# Tuning a helical minibinder against acylphosphatase

Acylphosphatase is a small enzyme that hydrolyzes acyl phosphates.

Target sequence: MLMLRAVVRGRVQGVGFRYFVQRRAESIGLTGWVKNLYSGDVQLEACGSDEQVSALIEELRKGPPMSDVSDVEYSTEPADKSPFLSFDVRF

Starting binder, 84 residues: SRKERKANRLIEIADRVRNVFRLVVFEVRDLLLALLYSGEINKEEALDYYERLHEVVRRNPHKPGADVVAERLADFLKEVRKMR

Co-folded model of the target and the binder:
């Protein structure tokens, strides 16, 4: 399985992005977290299979209707198991 | 003095309480958007919830920053009404 770390840039705060990510991640079967950064960006970590991580990245690029995603910067690393029990919105 | 340290802690708590009102309002706003995006509520239902949220803010004019929060919600409502 993979550990995904991502930063999403654009019009991504104040548009329901964190809750969109949480709901999509839960539907896909990922664990992790998402939060707003002071920069105006959204930061997240997610743990799951290669296919699950790829699916989430595609959802991040689309974003919810009121958003305008300009960039998704990410990296992946191998992981033995998820350190997360659920997918949480952090503040 | 002991009274001064206690007063400073009360100021810190009051600042956090002030931020909680704003944070709760905007978290509810964003959660309702996610429900709208998923189709769990429709646009008409979402607008009704947002009008109720706006009314809660207006009923609490004594909360710090309530006027700014109310204005931002009113602007946000205009954006939601434009959605298809």
């Amino acid at each position: 399985m993979l550990m995904l770390r991502a930063v999403v840039r654009g019009r991504v705060q104040g548009v329901g992005f964190r809750y969109f990510v949480q709901r999509r991640a839960e539907s896909i079967g990922l664990t992790g977290w998402v939060k707003n950064l002071y920069s105006g960006d959204v930061q997240l970590e997610a743990c799951g299979s290669d296919e699950q991580v790829s699916a989430l990245i595609e959802e991040l690029r689309k974003g919810p209707p009121m958003s305008d995603v300009s960039d998704v910067e990410y990296s992946t690393e191998p992981a033995d198991k998820s350190p997360f029990l659920s997918f949480d919105v952090r503040f | 003095s002991r009274k001064e340290r206690k007063a400073n802690r009360l100021i810190e708590i009051a600042d956090r309480v002030r931020n909680v009102f704003r944070l709760v309002v905007f978290e509810v706003r964003d959660l309702l958007l996610a429900l709208l995006y998923s189709g769990e509520i429709n646009k008409e239902e979402a607008l009704d919830y947002y009008e109720r949220l706006h009314e809660v803010v207006r009923r609490n004019p004594h909360k710090p920053g309530a006027d700014v929060v109310a204005e931002r919600l009113a602007d946000f409502l205009k954006e939601v009404r434009k959605m298809r």

The target site centers on the loop from V12 to G16 and the following helix, which carries R18, Y19 and R23. Around them lie R11, Y38, M66 and F91. The binder meets this surface mainly with its second helix.

All structures and outcomes here come from prediction, and real binding may differ. Each step makes one or two replacements in the parent sequence, meaning the best binder so far.

## Step 1: S38D

What does aspartate do in place of this helix 2 serine?

Result: S38D is predicted to stabilize the complex. Serine only grazes target R23, whereas aspartate rests against it and forms salt bridges with both R23 and R24. A negative charge appears to suit these arginines, and D38 joins the parent sequence.

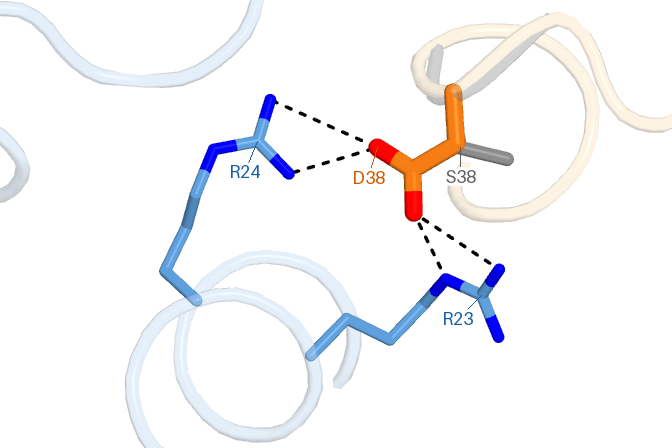
S38D beside target R23 and R24, with the old side chain gray, the new one orange and target residues blue. Dashes in these pictures mark polar contacts in a single prediction; some don't hold up in repeat predictions, and the text doesn't count them.

## Step 2: L33Y

How does tyrosine compare with leucine midway along helix 2?

Result: L33Y is predicted to be very harmful. Leucine lies against target V15, G16 and M66, but the tyrosine variant cannot be placed reliably. The larger ring may not fit in this background, so leucine stays.

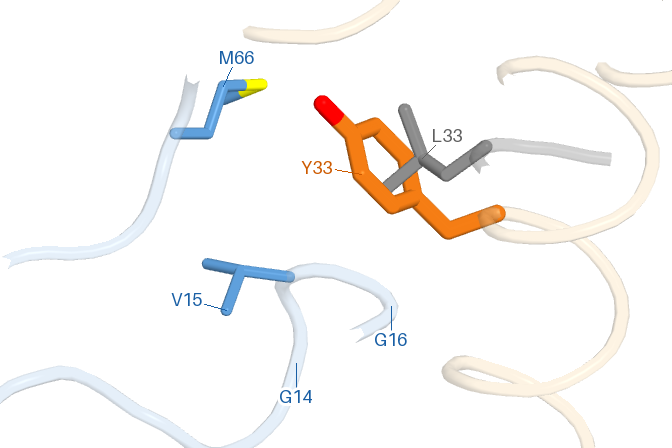
L33Y with target G14, V15, G16 and M66.

## Step 3: E27D + Y37L

What follows from two smaller side chains on helix 2?

Result: The pair is predicted to destabilize the complex severely. In the parent sequence, E27 forms a salt bridge with target R18, hydrogen bonds to Y19 and touches F91. Binder Y37 hydrogen bonds to the target's V15 backbone and lies against V15, P64 and P65. Leucine cannot make that side-chain bond, but without a dependable model, neither replacement can be singled out. Both are dropped.

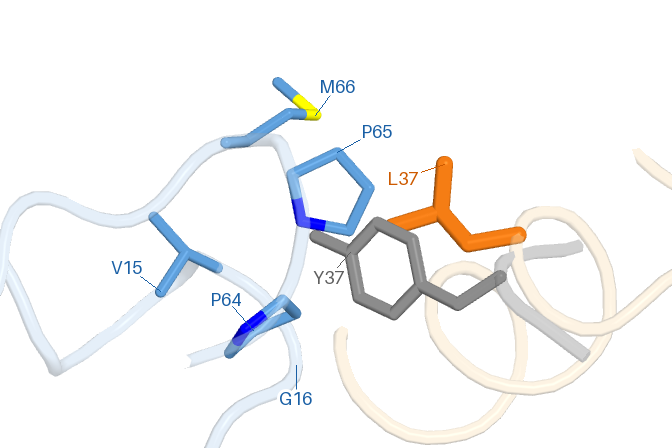
Y37L with target V15, P64, P65 and M66.

## Step 4: R29L

What happens when a helix 2 arginine becomes leucine?

Result: R29L is predicted to be helpful and is kept. Arginine hardly reaches target G14, while leucine settles against it, plausibly because glycine leaves room for a nonpolar neighbor to approach the backbone.

The binder also shifts. Its R16 and L23 now meet target Y38, and its F26 meets Q13. Meanwhile, binder E27 loses its hydrogen bond to Y19, and binder Y37 loses its hold on V15. The gain may reflect this whole rearrangement.

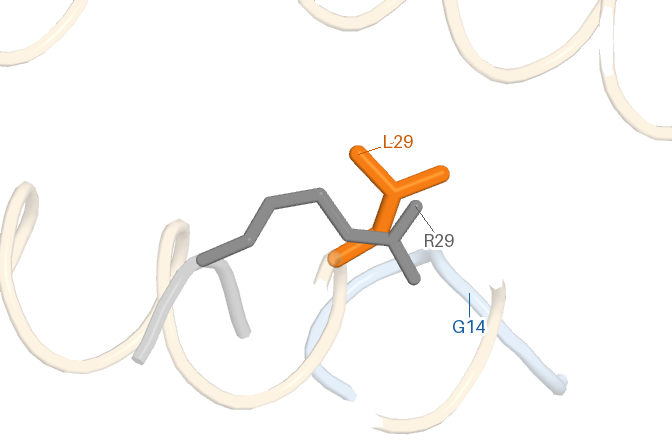
R29L beside target G14.

## Step 5: R22Y

How does an aromatic ring fare early in helix 2?

Result: R22Y is predicted to destabilize the complex. Arginine brushes target Q13, Y38 and G40, while tyrosine brushes only Y38. Binder R16 also leaves Y38, and binder D30 loses a hydrogen bond to target N36. These indirect losses may account for the outcome, and R22 stays.

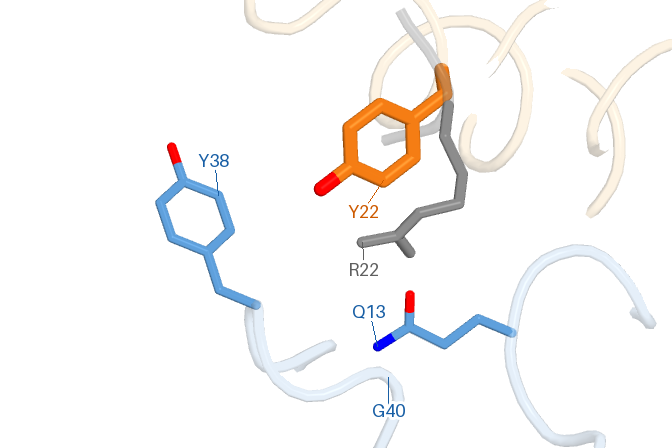
R22Y with target Q13, Y38 and G40.

## Step 6: D75N

What is the effect of neutralizing this helix 4 aspartate?

Result: D75N is predicted to be harmless, with no clear gain. The salt bridge to target R11 gives way to glancing contact with R11 and M66, and binder Y37 leaves target P65. Binder E71 takes over the bridge, which may compensate. The parent sequence is unchanged.

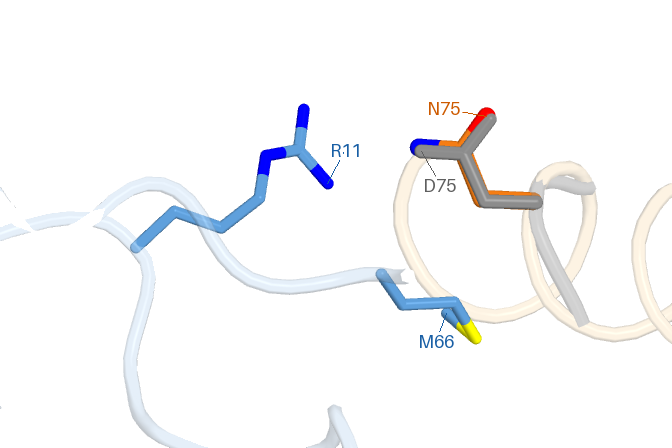
D75N with target R11 and M66.

## Step 7: L33Y + D75G

What do tyrosine in helix 2 and glycine in helix 4 do together?

Result: This combination is predicted to stabilize the complex, and both replacements carry forward. Y33 keeps leucine's contacts with target V15, G16 and M66 and adds G14, which binder D30 and R72 leave. G75 merely grazes M66, and binder E71 again takes over the bridge to target R11.

L33Y alone was very harmful in step 2. Glycine, or the shift after R29L, may make room for the ring, but this step cannot tell which.

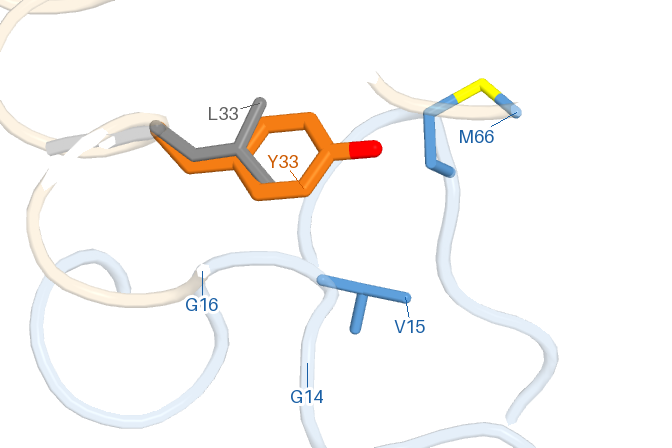
L33Y with target G14, V15, G16 and M66.

## Step 8: D30Q

Can a longer, neutral side chain stand in for this helix 2 aspartate?

Result: D30Q is predicted to destabilize the complex greatly. Aspartate hydrogen bonds to the backbone of target G14, V15 and G16, forms a salt bridge with R18 and nestles against G16, R18 and Y19. Glutamine yields no trustworthy arrangement. This loop is built to hold phosphate, so a compact carboxylate probably suits it far better than an amide. D30 stays.

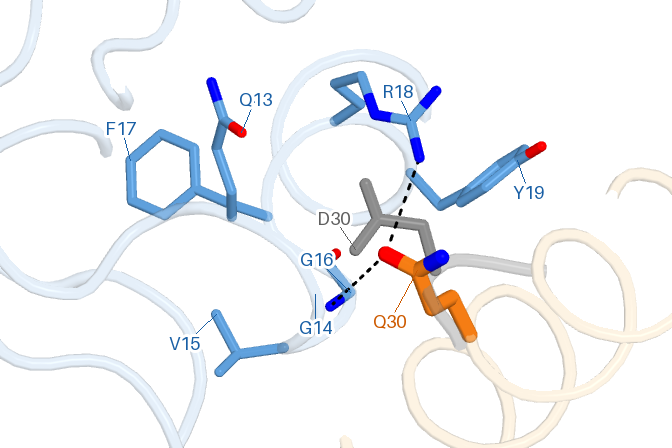
D30Q with the target stretch from Q13 to Y19.

## Step 9: L23E

What does a charge do in place of this helix 2 leucine?

Result: L23E is predicted to be harmful and is dropped. Leucine rests on target Y38, which glutamate scarcely touches. Binder R22 loses its hydrogen bond to that tyrosine's backbone, and binder Y33 leaves target G14. New contacts from binder N19 to Y38 and from binder R72 to G14 apparently fall short. The Y38 ring seems to prefer a nonpolar partner.

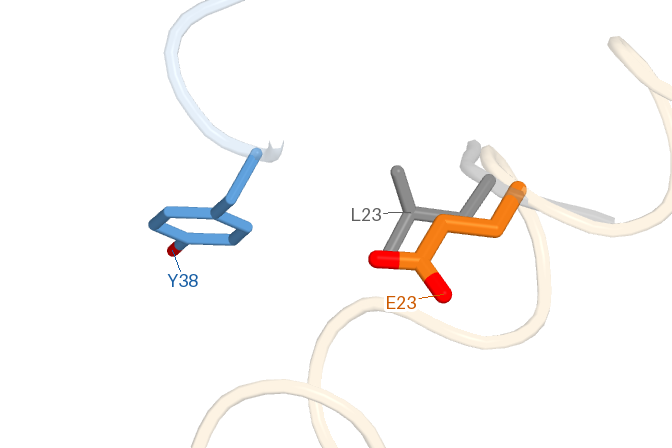
L23E beside target Y38.

## Step 10: Y33M

How does a flexible methionine compare with tyrosine?

Result: The swap is predicted to destabilize the complex. Methionine keeps target V15 and M66 but gives up G14 and G16, though binder D30 regains G14 and binder N19 reaches target Y38. In this background, a flat ring probably covers the loop better, so Y33 remains.

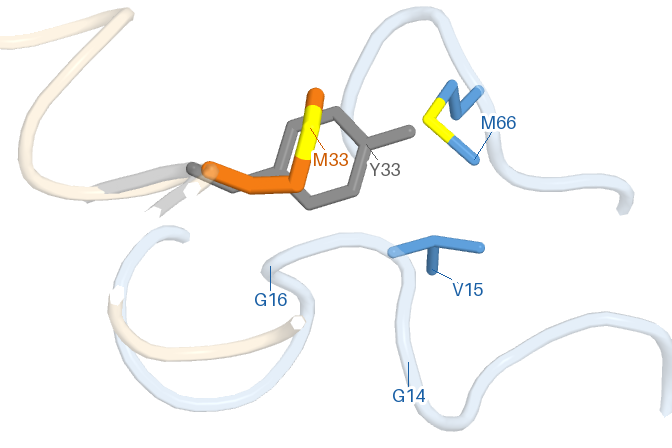
Y33M with target G14, V15, G16 and M66.

## Step 11: D38S + G75R

What comes of restoring serine in helix 2 while adding arginine to helix 4?

Result: Together they are predicted to be harmful. S38 loses the salt bridge to target R23 and finds no lasting contact. Where glycine skimmed target M66, R75 presses a positive charge against target R11, and the bridge from binder E71 disappears. Either change could be responsible, and neither is kept.

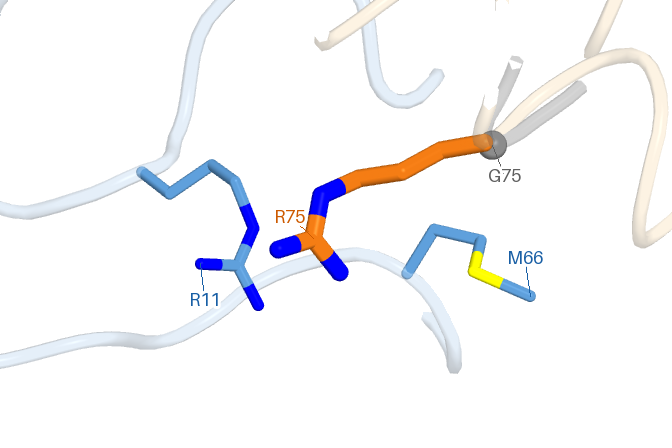
G75R with target R11 and M66.

## Step 12: E4I + E27D

What happens with isoleucine in helix 1 and a shorter acid in helix 2?

Result: The pair is predicted to be helpful and enters the parent sequence. Position 4 has no lasting target contact before or after, and D27 keeps glutamate's salt bridge to target R18 and contact with F91. Elsewhere, binder K3 reaches target Y19, and binder K6 and L31 reach F91. Three links are lost: binder D30's hydrogen bond to G14, Y33's contact with G14 and Y37's with P65.

The added packing may explain the gain, but neither replacement can claim it alone. Tolerance of D27 casts suspicion on Y37L in step 3, although the background differs.

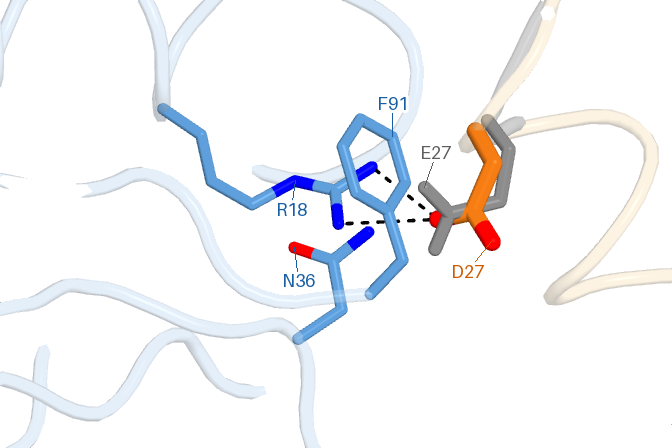
E27D with target R18, N36 and F91.

## Step 13: E44K

Does reversing a charge on helix 3 matter?

Result: E44K is predicted to be neutral. Neither side chain steadily touches the target, and the parent sequence keeps glutamate.

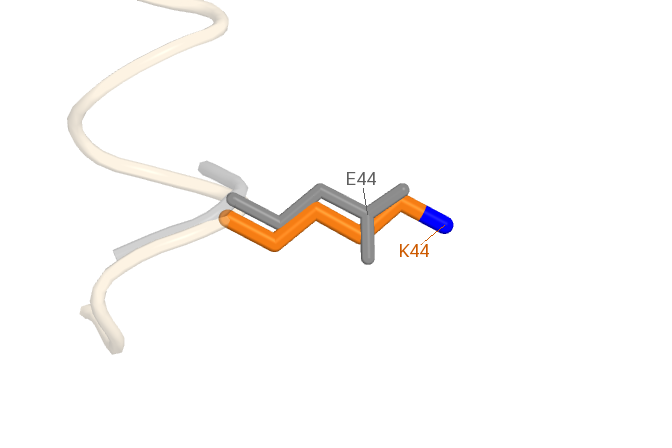
E44K, with no target residue close enough to draw.

## Step 14: F26L + D27Q

What if neighbors on helix 2 give up a ring and a charge?

Result: These replacements are predicted to be highly harmful and are discarded. L26 touches target Q13 and G14, as phenylalanine does. Q27 still meets F91 but trades the R18 salt bridge for a hydrogen bond. Binder K3, K6 and L31 lose the contacts gained in step 12, while D30 gains hydrogen bonds to target G14 and N36, and Y33 regains G14. Lost charge pairing and packing may both contribute.

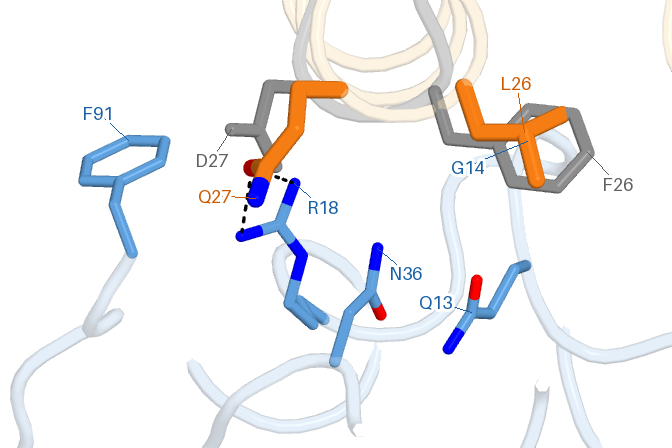
F26L + D27Q with target Q13, G14, R18, N36 and F91.

## Step 15: K6L + D27Q

How does that glutamine fare alongside a leucine in helix 1?

Result: The combination is predicted to destabilize the complex and is not kept. Both positions still touch target F91, but the R18 salt bridge is gone. Both D27Q variants lose ground, suggesting that the charge matters, though D27Q is never tested alone.

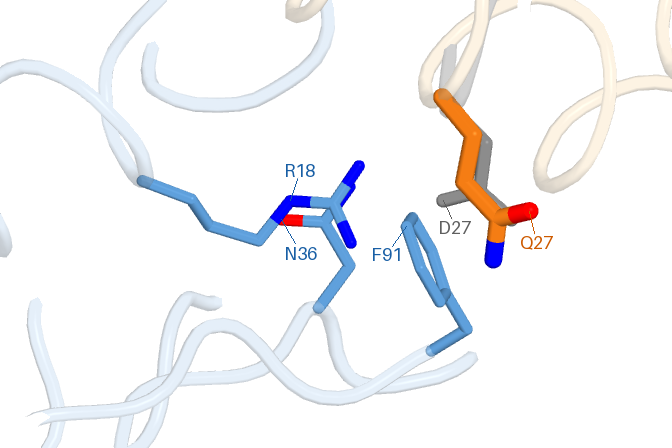
D27Q with target R18, N36 and F91.

## Step 16: E55G

What does glycine do within helix 3?

Result: E55G is predicted to be harmless but brings no advantage. Glycine can weaken helices, yet the outcome hardly moves, and neither residue has a lasting target contact. E55 stays.

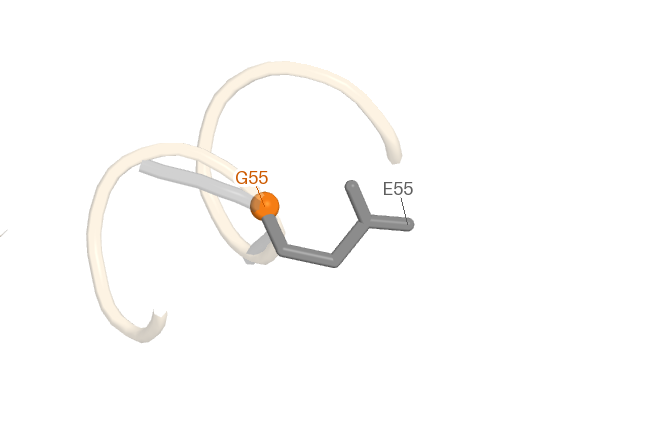
E55G, with no target residue close enough to draw.

## The final design

The best design comes from step 12 and carries E4I + E27D + R29L + L33Y + S38D + D75G. It is predicted to be far better than the start, with a confidently modelled interface.

Final binder: SRKIRKANRLIEIADRVRNVFRLVVFDVLDLLYALLYDGEINKEEALDYYERLHEVVRRNPHKPGADVVAERLAGFLKEVRKMR

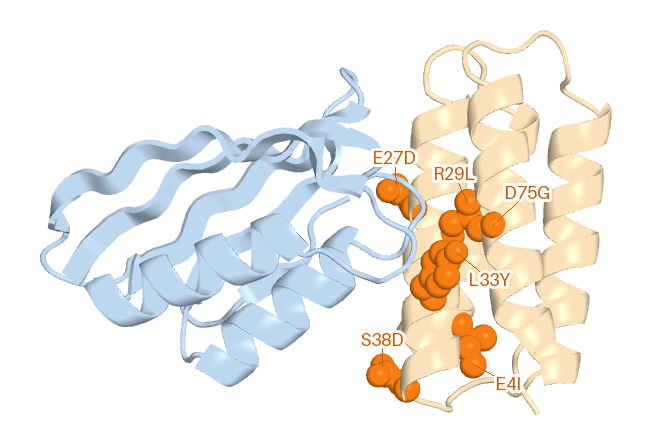
The final complex, with the target pale blue, the binder pale orange and side chains that differ from the start as orange spheres.

## What this target wants

The predictions favor acids facing the target's arginines. Binder D30 is central, engaging both the loop backbone and R18. An acid at binder position 27 also pairs with R18, while binder D38 pairs with R23 and E71 with R11.

Around these charges, they favor nonpolar packing: binder L23 on target Y38, F26 and L29 by G14, and L31 and A34 on Y19, with L31 and K6 reaching F91. Binder R22 adds a hydrogen bond to the target's Y38 backbone. Tyrosine at binder position 33 covers V15, G16 and M66, but is favored only in the background containing L29 and G75.

In the binder, the predictions argue against glutamine at 30, glutamate at 23, tyrosine at 22 and methionine at 33. Paired replacements also suggest avoiding a neutral residue at 27, leucine at 37 and a positive charge at 75. The two replacements on helix 3, away from the target, make little predicted difference.